The target is a cold-shock protein from Sphingomonadaceae.

Target sequence: MQTGIVQFLSLAKGYGFLRPEDGGGDNFVHISSAHAVGLETLALGDRFTYDIQIARNGKASAVNLVKLA

Starting nanobody binder, numbered sequentially along the chain: EVQLLESGGGLVQAGDSLRLSCAASGRTFSTYFMGWFRQAPGKEREFVAAISQGSGTPYYADSVKGRFTISRDNAKNTVYLQMNSLKPEDTAIYYCAAARKRNLSIQEFIDNPEYWGQGTQVTVSS

Co-folded model of the target and the binder:
């Protein structure tokens, strides 16, 4: 579980990146991960906790988003 | 440059546990993103687990999450992979990998690790 802030967002392409507060490079997030937790969209500066899911093909993405105040 | 040496592989039964070790050379071990990949016969090498630079955030492939635990001991320049509830599908050569580049994401590490060990065989019989 990590905490991060939406640092980049392309609603037209349906994805963004979360900047981890612990350091390291940004984590990919697809807009469907927001929809899965009942959010209509993401916004720059939104703060979340999240997990990283890594598929067999090696694709890493943020899942289980919980929006923070 | 860094040299990586894996150990702890072997033949075990399904349901058993096994711990792999990867010893790393170098003065600044804590600056390395460290991880494990595996390659089964006839398959492409796949990501297993990694532990990030700095804070040591662990990452796991979906197929091993909940069964495998990665940890690091910076005093011993060693990363460990504790493998519990082993399955025949876990049979593979396990490779230690490392990267030193600043601010790596987990995706960047998975895509292009800088250094590799020679591998250790893990065989899980049914």
């Amino acid at each position: 579980m990590q905490t991060g802030i939406v640092q980049f967002l392309s609603l037209a392409k349906g994805y963004g990146f979360l900047r981890p507060e612990d350091g390291g490079g940004d984590n990919f997030v697809h807009i469907s991960s927001a929809h899965a937790v009942g959010l209509e969209t993401l916004a720059l500066g939104d703060r979340f906790t999240y997990d990283i899911q890594i598929a067999r093909n090696g694709k890493a993405s943020a899942v289980n988003l919980v929006k923070l105040a | 440059e860094v040299q990586l040496l894996e150990s702890g592989g072997g033949l075990v039964q399904a349901g058993d546990s096994l711990r792999l070790s990867c010893a790393a050379s170098g003065r600044t071990f804590s600056t390395y993103f460290m991880g494990w990949f595996r390659q089964a016969p006839g398959k492409e090498r796949e990501f297993v687990a990694a532990i990030s630079q700095g804070s040591g955030t662990p990452y796991y492939a979906d197929s091993v999450k909940g069964r495998f635990t990665i940890s690091r001991d910076n005093a011993k320049n060693t990363v460990y992979l504790q493998m519990n509830s082993l399955k025949p599908e876990d049979t593979a050569i396990y490779y230690c990998a490392a990267a030193r580049k600043r601010n790596l994401s987990i995706q960047e590490f998975i895509d292009n690790p800088e250094y590799w060990g020679q591998g250790t065989q893990v065989t899980v019989s049914s």

All structures and binding outcomes described here are computational predictions, and none comes from an assay.

The first variant combines N103S and I110F, both in the binder's CDR3. Asn103 makes a backbone-to-backbone hydrogen bond with target Gly25, and Ile110 rests against target Ile54 and Gly58. With these changes swapped in, the nanobody ends up a far weaker predicted binder, and the starting design remains the parent sequence. No reliable bound arrangement emerges. A phenyl ring may be too bulky for position 110, but its effect cannot be separated from that of N103S.

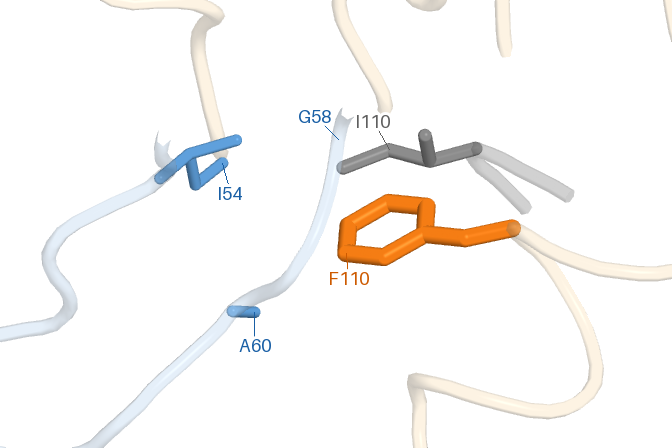
The I110F change beside target Ile54, Gly58 and Ala60, with the old side chain in gray, the new one in orange and target residues in blue. Only one of the repeated predictions is pictured each time, with dashes for its possible hydrogen bonds; the description keeps to bonds found in a majority of the models.

S55K and Y59R alter CDR2, where Ser55 only grazes target Asp22, while Tyr59 hydrogen-bonds to target Gln2 and lies against both Gln2 and Ile52. The predicted affinity conferred by the pair trails far behind that of the parent sequence, which is retained. The variant cannot be placed on the target with confidence. Arginine can donate hydrogen bonds, but it may be a poor substitute for an aromatic ring against nonpolar Ile52.

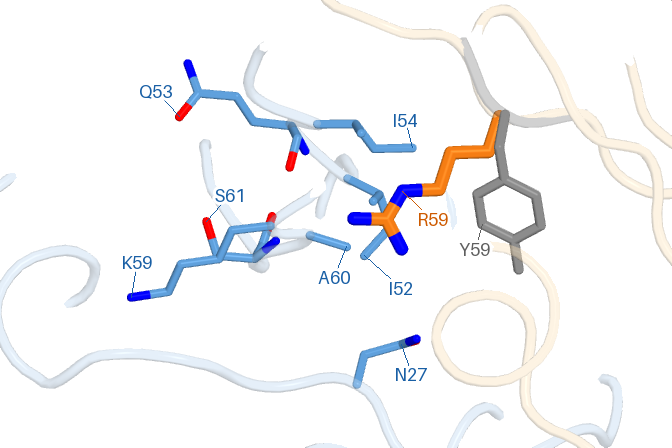
Y59R overlaid on the parent pose, with target residues including Ile52, Gln53 and Ile54.

S105K and I106F replace CDR3 neighbors that sit against target Gly25 and Ile54, respectively. Against the parent sequence, they are predicted to leave the nanobody a much poorer binder, and both are dropped. The geometry of the complex is uncertain. Both side chains grow, so crowding against the target is a plausible cause.

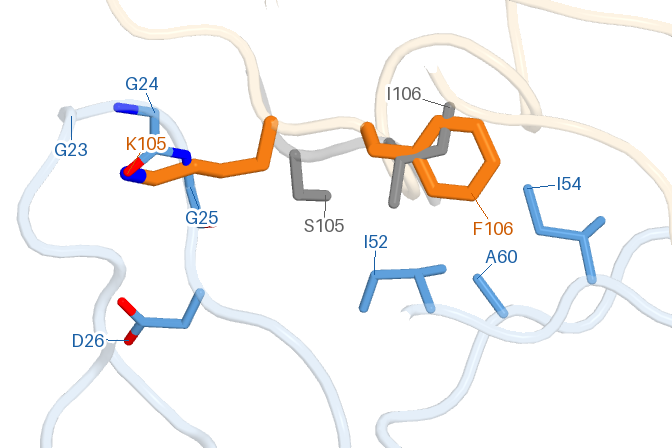
I106F and S105K overlaid on the parent pose, near target Gly23 to Asp26, Ile52, Ile54 and Ala60.

N103S is next paired with I106S, changing the binder asparagine whose backbone bonds to target Gly25 and the isoleucine that meets target Ile54. The net prediction is far poorer binding, so the parent sequence stands. No dependable pose is available to inspect. Serine at 106 would remove nonpolar surface facing Ile54, although N103S, now present in two unfavorable variants, could also be responsible.

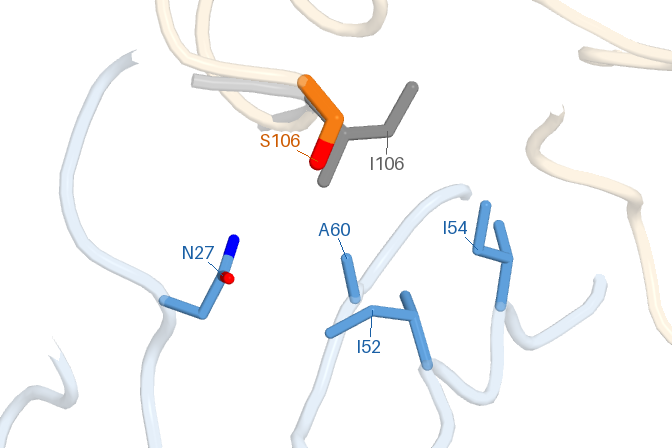
I106S overlaid on the parent pose, with target Asn27, Ile52, Ile54 and Ala60.

L104F and I110S affect binder Leu104, which shares a main-chain hydrogen bond with target Gly25, and Ile110, which contacts target Ile54 and Gly58. These changes are expected to lower affinity for the target sharply and are not kept. The model settles on no convincing complex. A small polar serine probably cannot replace the hydrophobic contact of Ile110, and the ring at 104 may add a cost of its own.

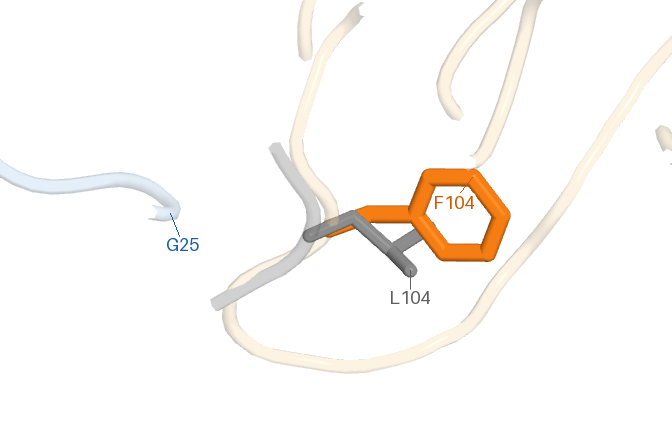
The L104F change beside target Gly25.

Y59P and I106M replace the binder tyrosine that engages target Gln2 and Ile52 and the isoleucine that touches target Ile54. Predicted affinity for this variant goes down steeply, leaving the parent sequence in place. Its contacts cannot be assigned reliably. Proline removes the aromatic ring and a backbone NH, which could distort the local structure, while the contribution of methionine is unresolved.

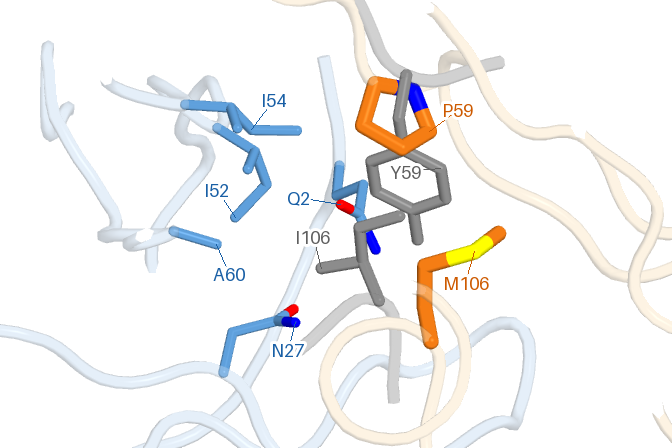
Y59P and I106M overlaid on the parent pose, with target Gln2, Asn27, Ile52, Ile54 and Ala60.

Y59F removes the hydroxyl from the binder tyrosine that hydrogen-bonds to target Gln2, and S105E replaces the serine lying against target Gly25. With both swapped in, the nanobody ends up a much weaker binder in the prediction, and neither is carried forward. The binding mode is undetermined. The hydroxyl may matter, or glutamate may be too large for this site and unwelcome near the acidic target residues Asp22 and Asp26.

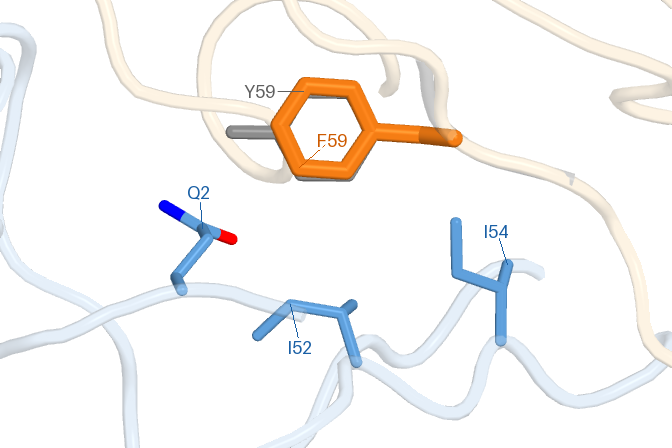
Y59F overlaid on the parent pose, with target Gln2, Ile52 and Ile54.

T57S and S105I change binder Thr57, which leans on target Gln2 from CDR2, and Ser105, next to target Gly25. The computed affinity falls far short of that of the parent sequence, which is kept. No trustworthy pose results. Glycine lets a partner approach the target backbone closely, and a branched isoleucine may obstruct that approach. Loss of the Thr57 methyl group could also contribute.

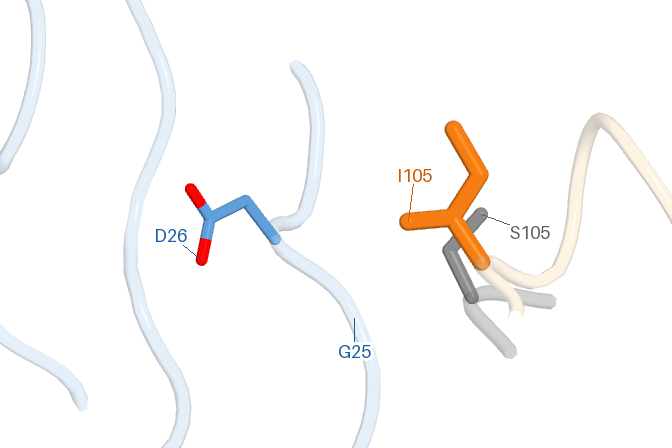
The S105I change beside target Gly25 and Asp26.

T31I and N103D involve Thr31 in CDR1, which has no persistent target contact, and Asn103 in CDR3, with its backbone bond to target Gly25. Against the parent sequence, the pair is predicted to make the nanobody a better binder, and this variant becomes the new parent sequence. Asp103 keeps the bond to Gly25 and also settles against target Gly24. In the binder framework, Arg38 loses its like-charge approach to target Arg56, and Glu46 loses its salt bridge to the same residue. Aspartate is close to asparagine in shape and may fit the glycine-rich loop more snugly, but the gain belongs to the two changes together.

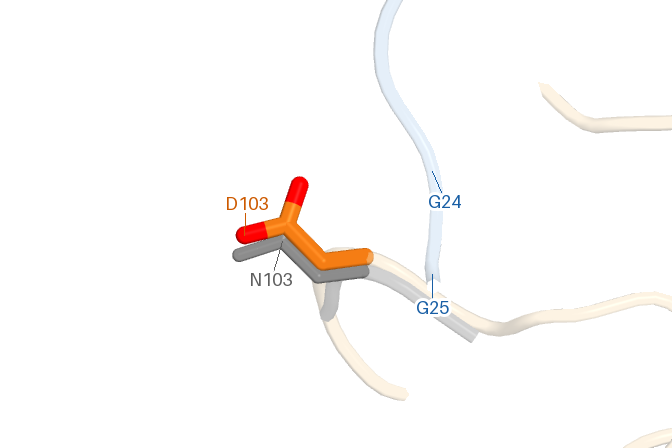
The N103D change beside target Gly24 and Gly25.

G54R in CDR2 and E114K in CDR3 replace two binder residues that make no consistent contact with the target. The net prediction is improved binding, and both changes join T31I and N103D in the parent sequence. Binder Arg54 now reaches target Gly23, whereas Lys114 has no steady partner. Asp103 no longer rests on target Gly24, and Ile106 loosens its contact with target Ile54. The gain may reflect the added arginine contact, or a more positive binder facing a loop that carries Asp22 and Asp26, although no new salt bridge appears and neither change is tested alone.

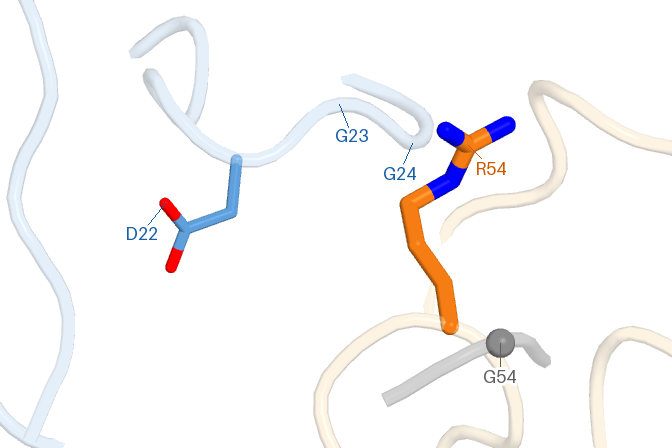
The G54R change beside target Asp22, Gly23 and Gly24.

Y59F is now combined with I106N. In the parent sequence, Tyr59 still engages target Gln2 and Ile52, while Ile106 only brushes target Asn27, Ile52, Ile54 and Ala60. The changes are expected to lower affinity greatly and are discarded. Phe59 gives up Gln2 and Ile52 for target Ile54. Asn106 lies against target Gly25 and hydrogen-bonds to Gly25, Asp26 and Asn27. Binder Thr57 gains a bond to target Asp22 and binder Asp62 gains contacts with target Ile54, but Asp103 and Ser105 both lose their hold on Gly25. The new hydrogen bonds apparently do not compensate for the interactions they displace, perhaps because polar groups must shed water to form them.

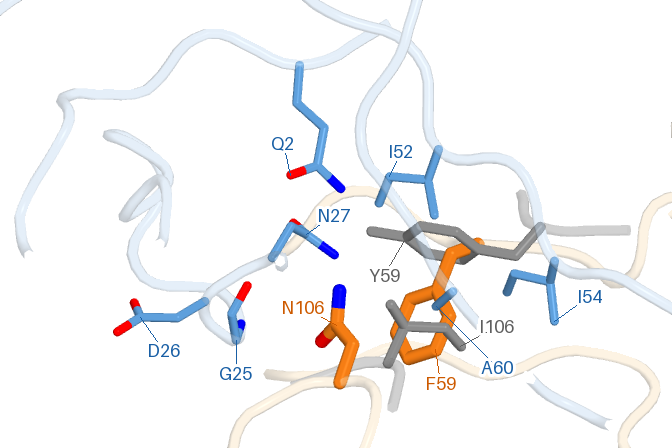
I106N and Y59F with target Gln2, Gly25 to Asn27, Ile52, Ile54 and Ala60.

Y59H and R102E exchange the same tyrosine, the partner of target Gln2 and Ile52, and a CDR3 arginine in marginal contact with target Gly24. Predicted affinity for the variant drops sharply, so the parent sequence is unchanged. No well-defined complex is obtained. The shorter histidine may not span both of the tyrosine's partners, and reversing the charge at 102 could be unfavorable near the acidic target loop.

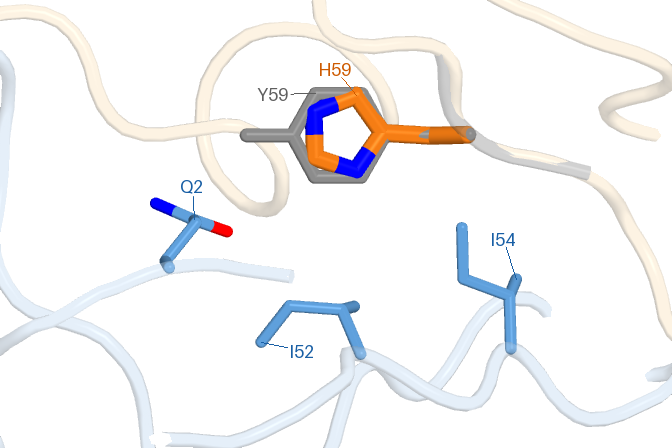
Y59H overlaid on the parent pose, with target Gln2, Ile52 and Ile54.

Y59I makes the binder residue facing target Gln2 and Ile52 aliphatic, and I110V shortens the one facing target Ile54 and Gly58. With these swapped in, the nanobody ends up a weaker predicted binder, and the variant is set aside. Ile59 contacts target Ile52 and Ile54 but no longer Gln2, and Val110 retains only Gly58. Binder Asp62 gains a hydrogen bond to target Gln53, and Gln107 gains contact with target Ala60. These additions seem insufficient to offset the loss of Gln2 at one position and Ile54 at the other.

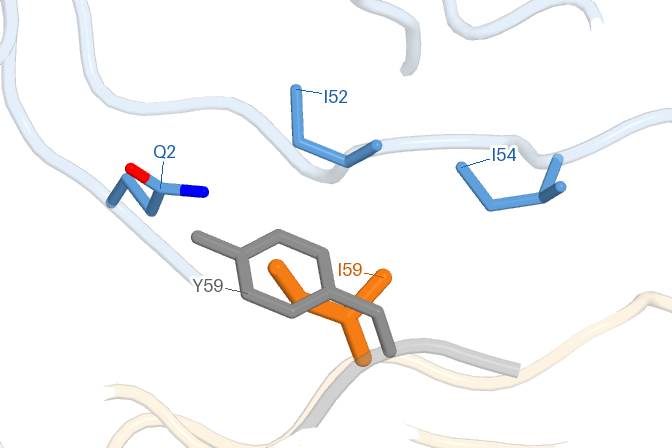
The Y59I change beside target Gln2, Ile52 and Ile54.

I31T restores the original CDR1 residue, and P58T replaces a CDR2 proline. Neither position has a lasting target contact in the parent sequence. The predicted affinity conferred by the pair roughly equals that of the parent sequence, which keeps Ile31 and Pro58. Neither threonine engages the target, and binder Arg54 loses its contact with target Gly23, suggesting that this contact is dispensable. The result also points to N103D as the likelier source of the gain it shares with T31I, unless P58T masks a cost of the reversion.

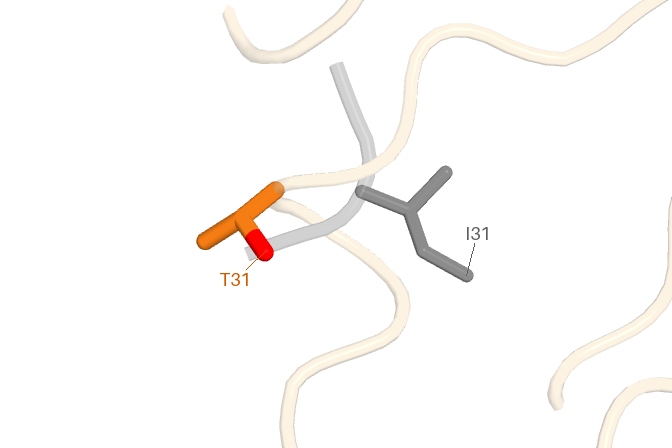
The I31T change, with no target residue near enough to be drawn.

S55D and L104M change binder Ser55, at the fringe of target Asp22, and Leu104, whose backbone bonds to target Gly25. The net prediction is poorer binding, and the parent sequence is retained. Asp55 places a negative charge close to Asp22, while Met104 loses the backbone bond and only skims target Gly24 and Gly25. Charge repulsion and looser backbone pairing are both plausible causes.

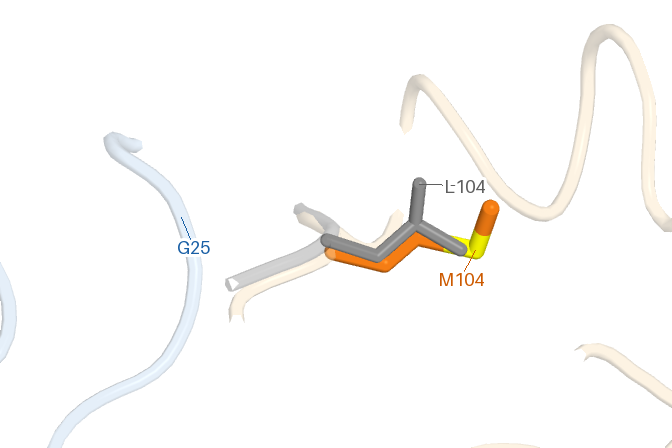
The L104M change beside target Gly25.

D103T and Q107T replace two CDR3 residues that hydrogen-bond to the target backbone, Asp103 at Gly25 and Gln107 at Gly58 and Ala60. The changes are expected to lower affinity by a wide margin and are not adopted. The variant has no reliably modelled position on the target. Threonine is probably too short to reproduce the glutamine's bonds, and its branching at 103 may disfavor the backbone shape that pairs with Gly25.

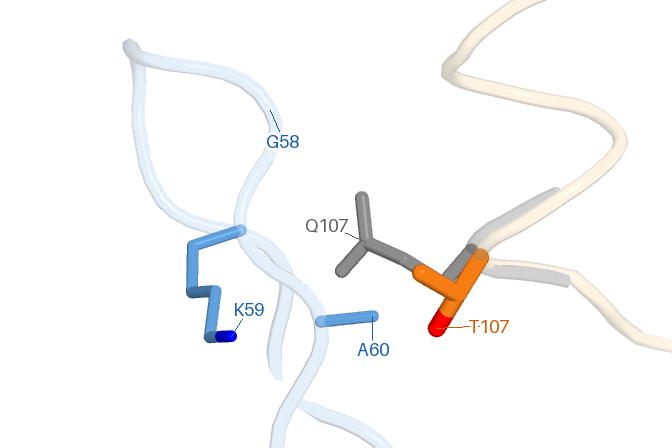
Q107T overlaid on the parent pose, with target Gly58, Lys59 and Ala60.

S105T adds a methyl group to the binder serine against target Gly25, and I106V trims the isoleucine that lightly touches target Asn27, Ile52, Ile54 and Ala60. Predicted affinity for this variant goes far down, and the parent sequence stands. Without a credible pose, contacts cannot explain so large an effect from such conservative changes. This part of CDR3 may have strict shape requirements.

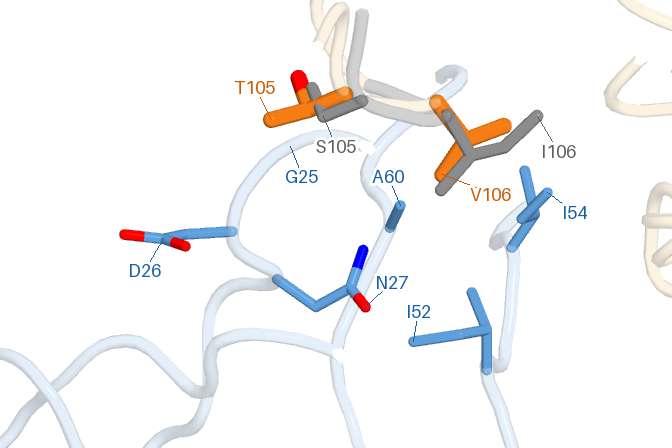
I106V and S105T with target Gly25 to Asn27, Ile52, Ile54 and Ala60.

The best design overall carries T31I, G54R, N103D and E114K. It is predicted to bind far better than the starting nanobody, with moderate confidence in the modelled interface.

Final sequence: EVQLLESGGGLVQAGDSLRLSCAASGRTFSIYFMGWFRQAPGKEREFVAAISQRSGTPYYADSVKGRFTISRDNAKNTVYLQMNSLKPEDTAIYYCAAARKRDLSIQEFIDNPKYWGQGTQVTVSS

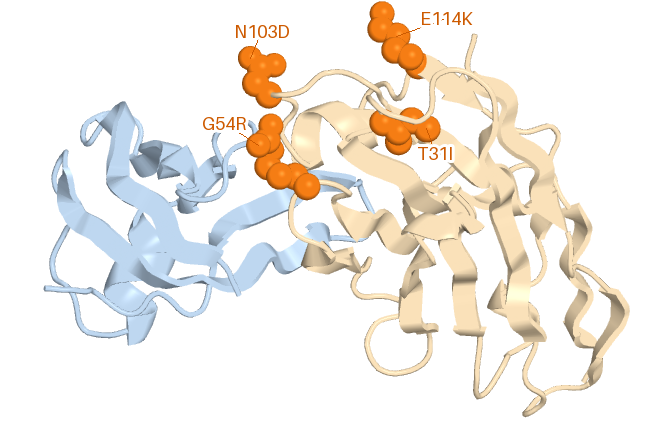
The final complex, with the target in pale blue, the binder in pale orange and the side chains changed by T31I, G54R, N103D and E114K as orange spheres.

The predictions favor a binder that pairs its backbone with the target's glycine-rich loop while covering the strand residues around target Ile52 and Ile54. In CDR3, this means Asp103 and Leu104 bonded through their backbones to target Gly25, a small serine at 105, isoleucine at 106, a glutamine at 107 long enough to reach the backbone of target Gly58 and Ala60, and an isoleucine at 110 spanning target Ile54 and Gly58. In CDR2, Thr57 contacts target Gln2, and Tyr59 offers both a ring and a hydroxyl to the patch formed by Gln2 and Ile52. Framework Phe47 and Asp62, which are never varied, complete the interface at target Gln53 and Ile54.

The predictions also favor basic residues at binder positions 54 and 114, taken together. They disfavor variants that place an acidic residue at 55, 102 or 105, although aspartate is accommodated at 103. They likewise disfavor every variant that replaces Tyr59, Ile110 or any residue from Leu104 to Gln107. Because all changes come in pairs, these individual preferences are inferences, but the overall pattern supports preserving that core and making changes at its edges.